Residue replacements in a minibinder against pyridoxine 5'-phosphate synthase

The target is pyridoxine 5'-phosphate synthase from Enterobacteriaceae.

Target sequence: MRILRQTLHTRMNLEMAVTEEMLAIAVETRPHFCCLVPEKRQEVTTEGGLDVAGQRDKMRDACSRLAAAGIQVSLFIDADEAQINAAAEVGAPFIEIHTGCYANAKTDAEQSKELARIASAATLAVRLGLKVNAGHGSDLP

Starting binder, 83 residues: MSREDEVVAELTVRAIGASPEVVRRVLRRAMRALENGVDPAEAVEELREDLRAEFGFEVIEAEASGGGFVFRIKAARDKYERQ

Structure prediction before any mutation:
Amino acid sequence: MRILRQTLHTRMNLEMAVTEEMLAIAVETRPHFCCLVPEKRQEVTTEGGLDVAGQRDKMRDACSRLAAAGIQVSLFIDADEAQINAAAEVGAPFIEIHTGCYANAKTDAEQSKELARIASAATLAVRLGLKVNAGHGSDLP
Amino acid sequence: MSREDEVVAELTVRAIGASPEVVRRVLRRAMRALENGVDPAEAVEELREDLRAEFGFEVIEAEASGGGFVFRIKAARDKYERQ
Repeated sequence: MRILRQTLHTRMNLEMAVTEEMLAIAVETRPHFCCLVPEKRQEVTTEGGLDVAGQRDKMRDACSRLAAAGIQVSLFIDADEAQINAAAEVGAPFIEIHTGCYANAKTDAEQSKELARIASAATLAVRLGLKVNAGHGSDLP
Repeated sequence: MSREDEVVAELTVRAIGASPEVVRRVLRRAMRALENGVDPAEAVEELREDLRAEFGFEVIEAEASGGGFVFRIKAARDKYERQ
């Protein structure tokens, strides 16, 4: 059975809050990929993504420490120009665009508006050199 | 088209709301299993068994997602430690 398993390429992804304890664990275990997400009110925007723009120094430090350990970092952020610009500024290679506003939209008109916001955000992110992953918005509170 | 010798999978650990020590153990066991060539579904089952046997933790949720597995750690033991 081990011979058959040698053809598998499996990558570890860790979704975590940006805390000293979790950064230490990530550096110790070295998953292939980390997605940084909010956990406390001070870390979250009103839309539900990670507030990178309000925490640039903290996020830059986290991205740097994780990258030095060989970990690919993604930031879970709003479909918002300020947050996307901040993500690029702090040196994250990836983002995941928060889709909670789309998922929570109560009318077709609002849903269409939120989808357009997400598309615009993805376009901006690509122009800034960020790689955009499919969002985990439905998986957050 | 898939190839027999080229299989890509992802094992995702969501560490929100779980104690850091539980997350560390989960990650170490999962990484060790992947280094030994264990497929992700088998790694999840081994991890679930280990946590139950060593620490009496309740079931860890596991889900298949986008060609990989996502599981969430339930920290039921943290409530027992408090009581």

All structures and outcomes here are computed predictions, and none is a laboratory measurement.

Mutant 1. In this model, A9E, P20M and N36W appear to leave the binder worse at binding the target. In the starting design, the binder's loop residue A9 hydrogen-bonds backbone to backbone with target H9 and R11 and rests on target T10. In the binder's first helix, P20 touches target E21, while N36 has no stable partner. The mutant cannot be placed reliably, so the cause is unresolved. The starting design is kept.

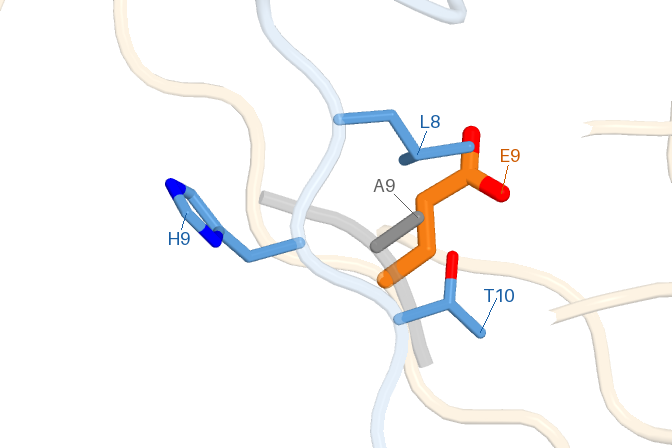
A9E near target L8, H9 and T10, with the old side chain gray, the new one orange and target residues blue. Each close-up shows one of several predicted models, with close polar atoms joined by dashes; only those that persist from model to model count as bonds in the text.

Mutant 2. Once V23F and R28Y are introduced, the predicted interaction weakens. On the binder's first helix, V23 lies against target M22 and R28 forms a salt bridge with target E28. Tyrosine cannot supply that charge, and phenylalanine may crowd the valine's site, but the mutant's position is too uncertain to check either idea. Neither is retained.

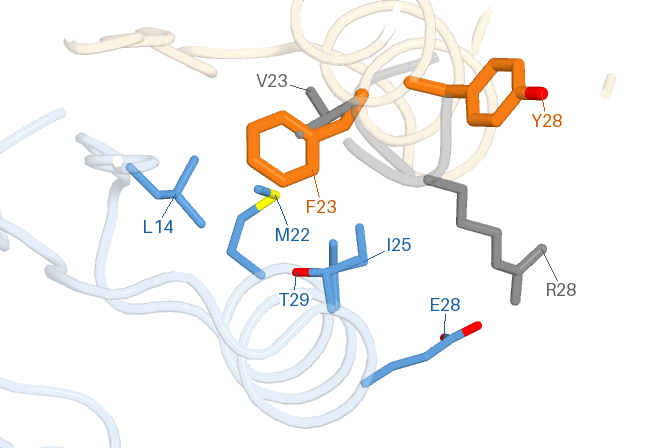
V23F and R28Y near target L14, M22, I25, E28 and T29.

Mutant 3. With E10K, G17I and L27R, the binder is predicted to bind less tightly. Beforehand, binder E10 in the first strand hydrogen-bonds to target N13, the loop backbone at G17 bonds to target E39, and helical L27 sits against target M12, L14 and T29. No dependable complex emerges. A charge in that largely nonpolar patch is one plausible cost, and the set is dropped.

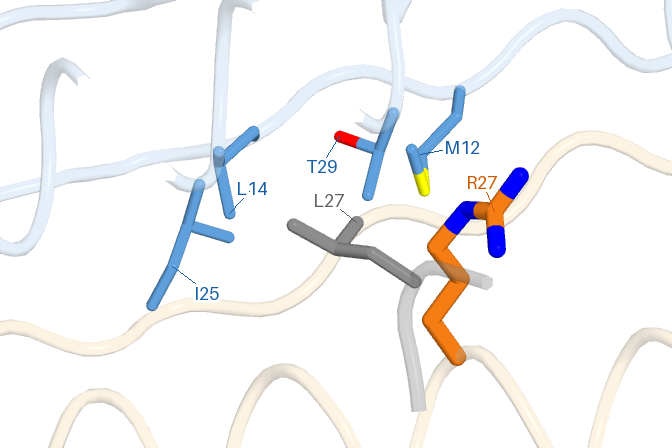
L27R near target M12, L14, I25 and T29.

Mutant 4. The V13K, P20E and R72H variant is expected to associate less readily than the best design so far, and is discarded. Binder V13 pairs its backbone with target N13 and E15 and leans on target L14; R72, in the third strand, has no lasting contact. Lysine may suit the leucine poorly, and glutamate at binder position 20 may repel target E21, although the new binding mode is unresolved.

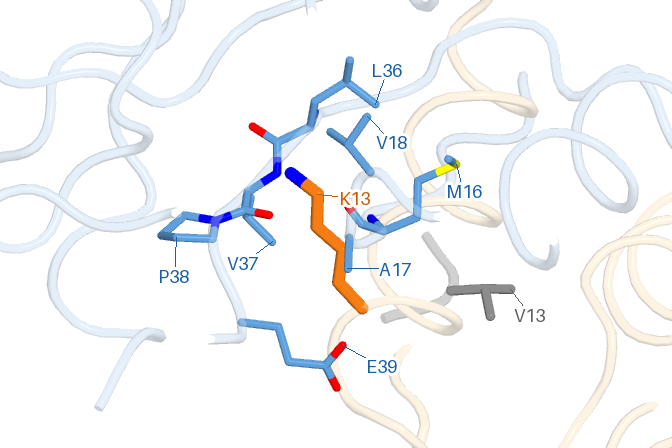
V13K, laid onto the earlier design's pose, with target M16, A17, V18 and L36 to E39.

Mutant 5. Within the binder, E4P, E10D and E42R leave predicted affinity about the same. Loop residue E4 has no regular partner, and E42 in the second helix only grazes target R5. Aspartate keeps the charge of binder E10 on a shorter side chain, but whether it still reaches target N13 is unknown because the placement is unreliable. The starting design stays.

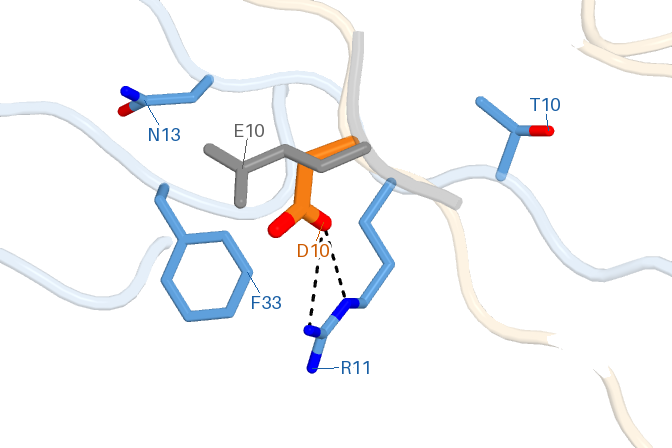
E10D near target T10, R11, N13 and F33.

Mutant 6. For R3M with E10L, the computed verdict is a gain. Binder L10 gives up the glutamate's hydrogen bond to target N13 but stays against that residue and adds contact with target R11 and F33. Leucine plausibly suits the aromatic ring and the arginine's aliphatic stem. Binder position 3, in a loop, has no stable contact before or after, though its contribution cannot be excluded. This becomes the best design so far.

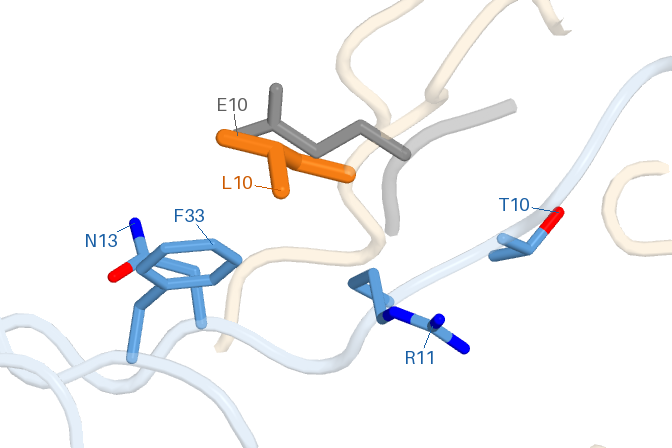
E10L near target T10, R11, N13 and F33.

Mutant 7. In this model, V7N appears to leave the binder no better or worse at binding. The binder's loop valine touches target Q6 and L8 and makes backbone hydrogen bonds with target T7 and H9. Asparagine keeps only the L8 contact, the binder shifts, and its M31 leaves target P31. These contacts therefore seem dispensable here. Mutant 6 is kept.

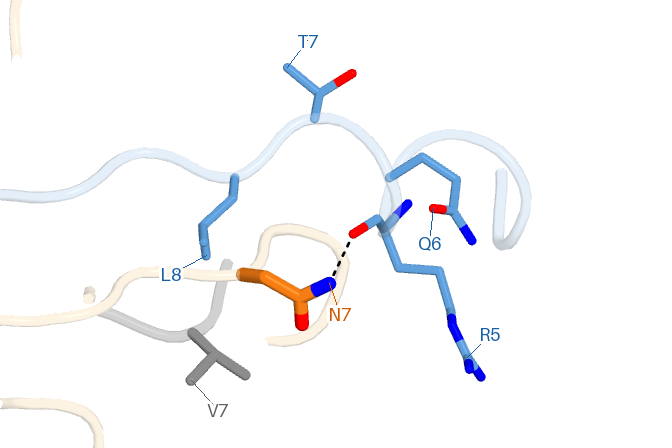
V7N near target R5, Q6, T7 and L8.

Mutant 8. Once E6A, V13A and L27Y are introduced, the predicted interaction weakens greatly, and no credible complex is found. Binder E6, in a loop, previously touches target H9, while V13 and L27 both meet target L14. Alanine would cover less of that leucine, and tyrosine may be too bulky beside it. The effects cannot be separated, and all are rejected.

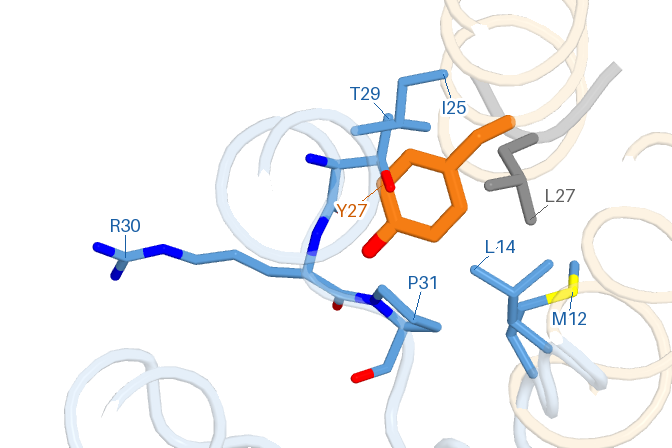
L27Y, laid onto the earlier design's pose, with target M12, L14, I25 and T29 to P31.

Mutant 9. With L27E and R72L, the binder is predicted to bind far less tightly, and its placement becomes uncertain. Binder R72 has no interface contact to lose, so suspicion falls on burying a carboxylate against target M12 and L14. Arginine, tyrosine and glutamate at binder position 27 all accompany losses, although none is tested alone. Mutant 6 remains the best design so far.

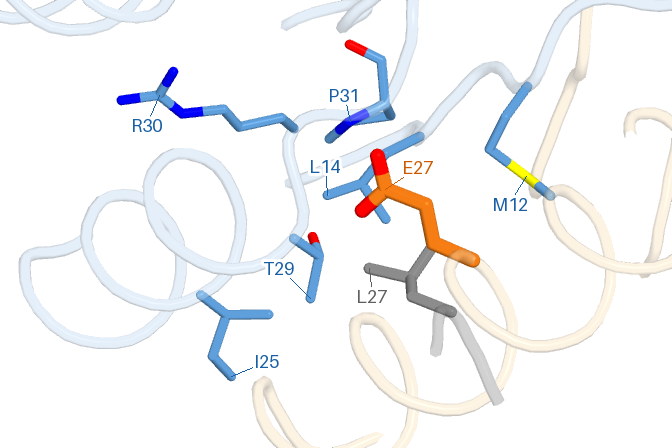
L27E, laid onto the earlier design's pose, with target M12, L14, I25 and T29 to P31.

Mutant 10. The E4Y, A9P and I16P variant is expected to associate more readily than the best design so far, and replaces it. Binder P9 keeps the backbone bond to target R11, loses the one to target H9, and exchanges target L8 for Q6 and T10. Binder P16 keeps target M16 but releases A17, V37 and E39, as neighboring binder A15 also reaches target M16. Binder Y4 finds no stable partner. The contacts do not clearly explain the gain; the prolines may stiffen the loops flanking the first strand.

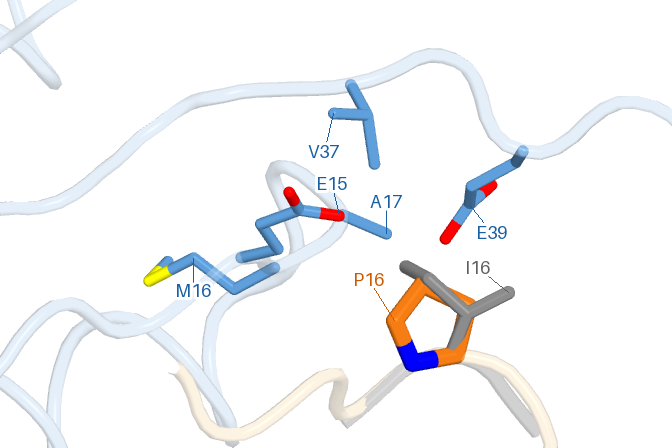
I16P near target E15, M16, A17, V37 and E39.

Mutant 11. Within the binder, L11N, A15P and P40F sharply decrease predicted affinity, leaving no trustworthy structure. Binder L11 pairs its backbone with target R11 and N13 and covers target M12, for which polar asparagine is a poor match. Binder A15 bonds to the backbone of target E15, and proline lacks an amide hydrogen for such pairing. Phenylalanine may also crowd target T7 and T10, where binder P40 rests. Any of these could contribute, and none is kept.

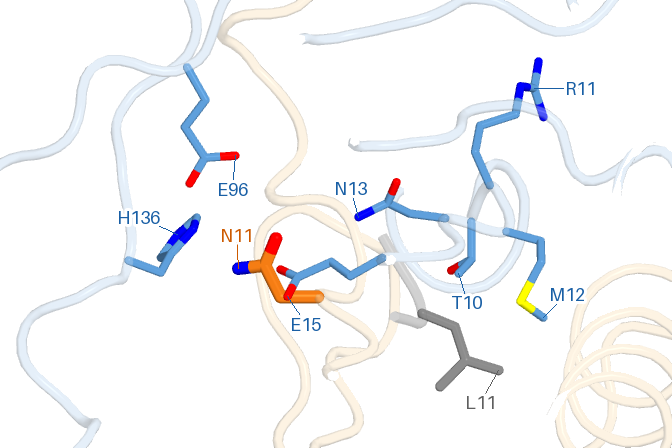
L11N, laid onto the earlier design's pose, with target T10 to N13, E15, E96 and H136.

Mutant 12. For R28K, D39P and R48K, the computed verdict is neutral. Binder K28 preserves the salt bridge to target E28 and also touches target T29, suggesting that either basic side chain serves. The binder's loop position 39 loses only a glancing contact with target T7, and helical position 48 has no regular partner in either form. Mutant 10 is retained.

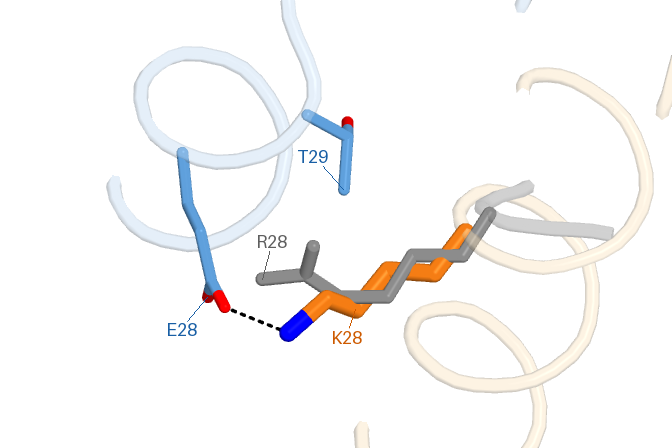
R28K near target E28 and T29.

Mutant 13. In this model, M1V, L34I and E58P appear to leave the binder better at binding. In the first helix, binder I34 keeps the leucine's contact with target M12 but not T10. Binder V1 brushes target V132 and N133, and loop residue P58 has no stable contact. Elsewhere, binder V8 gains target H9 and binder R24 settles against target E28, while binder L10 and L27 lose target F33 and M12, respectively. This mixed exchange singles out no cause. All three replacements carry forward.

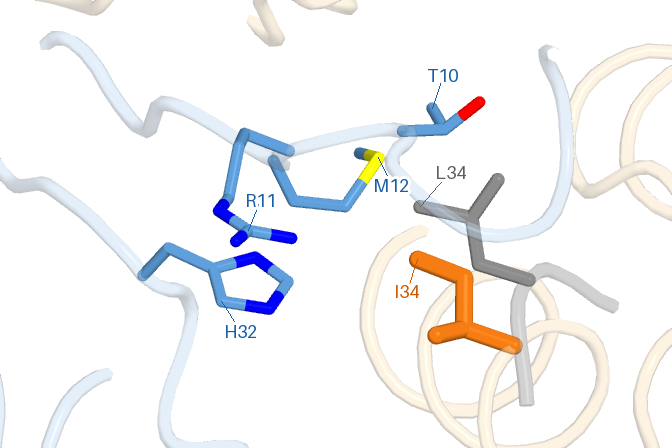
L34I near target T10, R11, M12 and H32.

Mutant 14. Once Y4M, R72K and R77D are introduced, the predicted interaction persists essentially unaltered. Binder position 4 loses faint contact with target N133 and H136, position 72 remains unengaged, and binder V8 leaves target R11. Reversing the charge at the binder's loop position 77 removes a salt bridge with target E21, which thus seems to matter little. Mutant 13 stays.

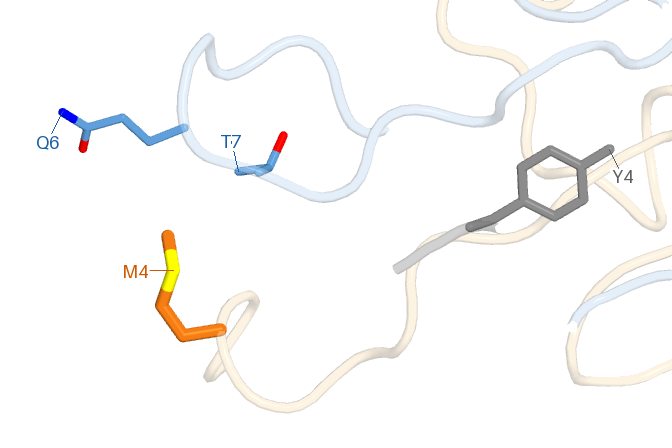
Y4M with target Q6 and T7, the old binder laid onto the new pose.

Mutant 15. With S2I, P9A and R24P, the binder is predicted to bind much less tightly and cannot be positioned with confidence. Binder S2 has no regular partner, and P9A restores the starting residue beside target T10. Binder R24 lies on target I25 and forms a salt bridge with target E28. Proline would remove that charge and could distort the first helix, a likely but unproven cause. The set is dropped.

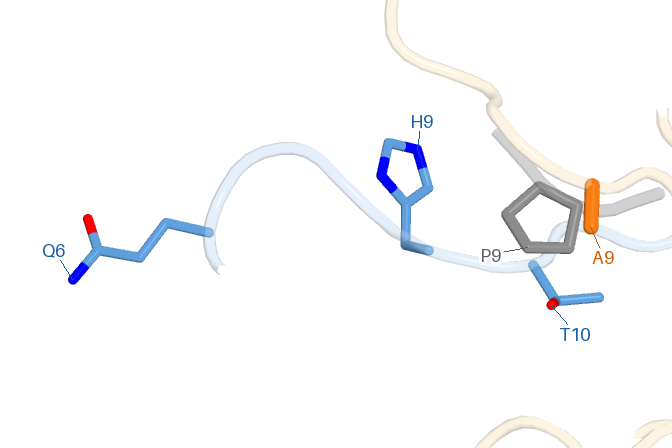
P9A near target Q6, H9 and T10.

Mutant 16. The V13I variant is expected to associate more readily than the best design so far, and takes its place. Binder I13 retains the backbone bonds to target N13 and E15 and the contact with target L14, and now reaches target M12. Binder R24 no longer lies against target E28, though their salt bridge remains. This lone replacement earns the credit, probably because isoleucine keeps valine's strand-favoring branch while covering more nonpolar surface. Shorter alanine and charged lysine both appear here in losing combinations.

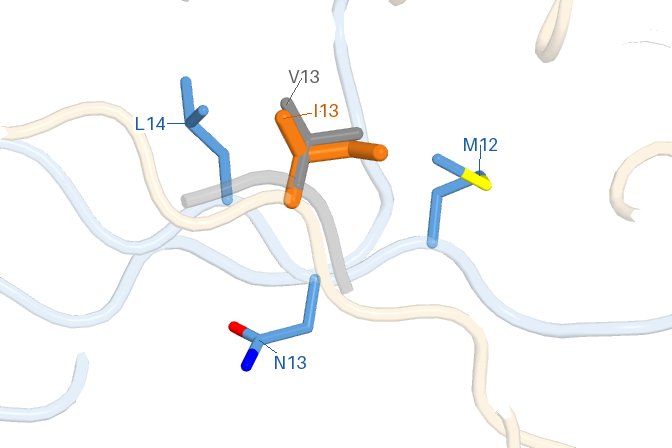
V13I near target M12, N13 and L14.

Mutant 17. Within the binder, M31A and S65E greatly decrease predicted affinity. Helical M31 spans target M12 and P31, whereas alanine scarcely reaches M12; loop position 65 has no stable contact either way. Binder L11 and A30 also leave target M12, and binder P40 leaves target T10. Binder M3, L11 and L27 gain target N133, T10 and M12, respectively, without compensating. Removing the methionine probably loosens the nonpolar cluster, although S65E is not ruled out. Mutant 16 is kept.

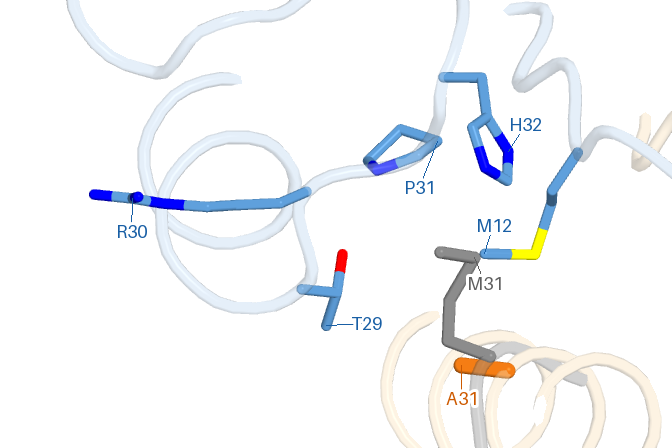
M31A near target M12 and T29 to H32.

Mutant 18. For E49A, I60G and D78E, the computed verdict is a loss. None of these binder positions holds a contact before or after. Binder P20 leaves target M22, while binder L27 and I34 gain target M12 and T10, respectively, which does not explain the result. Glycine in the second strand may destabilize the binder's own fold. The replacements are discarded.

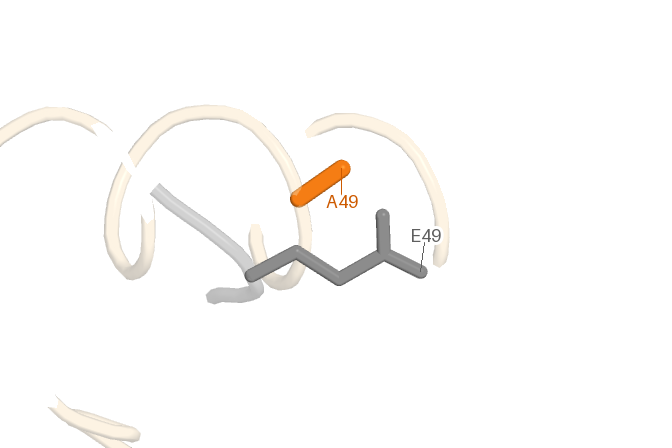
E49A, with no target residue close enough to be drawn.

Mutant 19. In this model, P9N, L10A and P16E appear to leave the binder no better or worse at binding. Binder N9 leaves target T10 but bonds to the backbones of both target H9 and R11, while binder A10 only skims R11. Binder E16 keeps target V37, loses M16 and brings a like charge near target E15. Binder M3, Y4 and I13 lose target F33, N133 and M12, respectively. The added backbone bonding may offset these costs, and neither the prolines nor L10 seems indispensable. The set is not adopted.

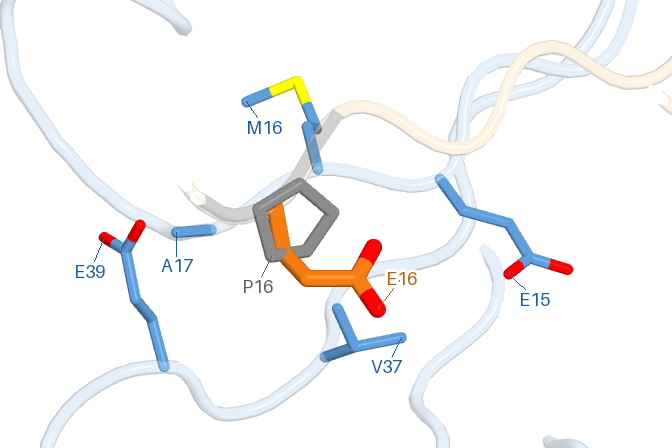
P16E near target E15, M16, A17, V37 and E39.

The best design overall is mutant 16, which carries M1V, R3M, E4Y, A9P, E10L, V13I, I16P, L34I and E58P. It is predicted to bind far better than the starting design, with a confidently modelled interface.

Final binder: VSMYDEVVPLLTIRAPGASPEVVRRVLRRAMRAIENGVDPAEAVEELREDLRAEFGFPVIEAEASGGGFVFRIKAARDKYERQ

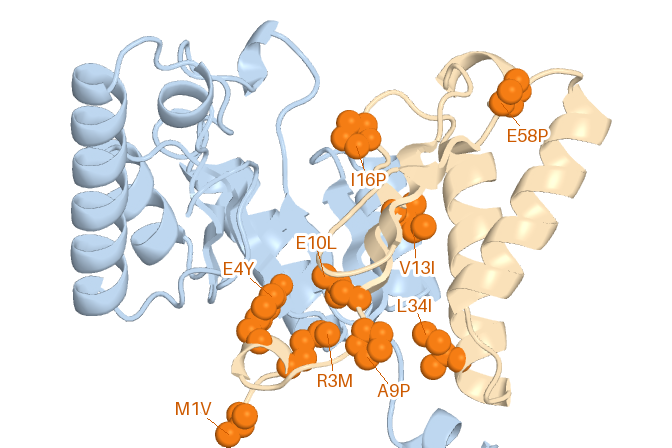
The final complex, with the target pale blue, the binder pale orange and side chains that differ from the start as orange spheres.

For this target, the predictions favor a binder strand whose backbone, at positions 9, 11, 13 and 15, pairs with target R11, N13 and E15. They also favor nonpolar cover for target M12 and L14, supplied by binder L11 and I13 in the strand and L27, A30, M31 and I34 in the helix. Isoleucine at position 13 is the one improvement shown in isolation.

Around this core, the favored design pairs binder R24 and R28 with target E28, with lysine also tolerated at 28, and binder R14 with target E15, a pairing not tested by replacement. Binder positions 4, 7, 9, 10, 16 and 77 accept some variation.

The predictions argue against charged or aromatic residues at binder position 27, lysine or alanine at 13, asparagine at 11 and alanine at 31. They also disfavor proline at 15 or 24 and glycine in the second strand. Each of these cautions is inferred from replacements made in combination.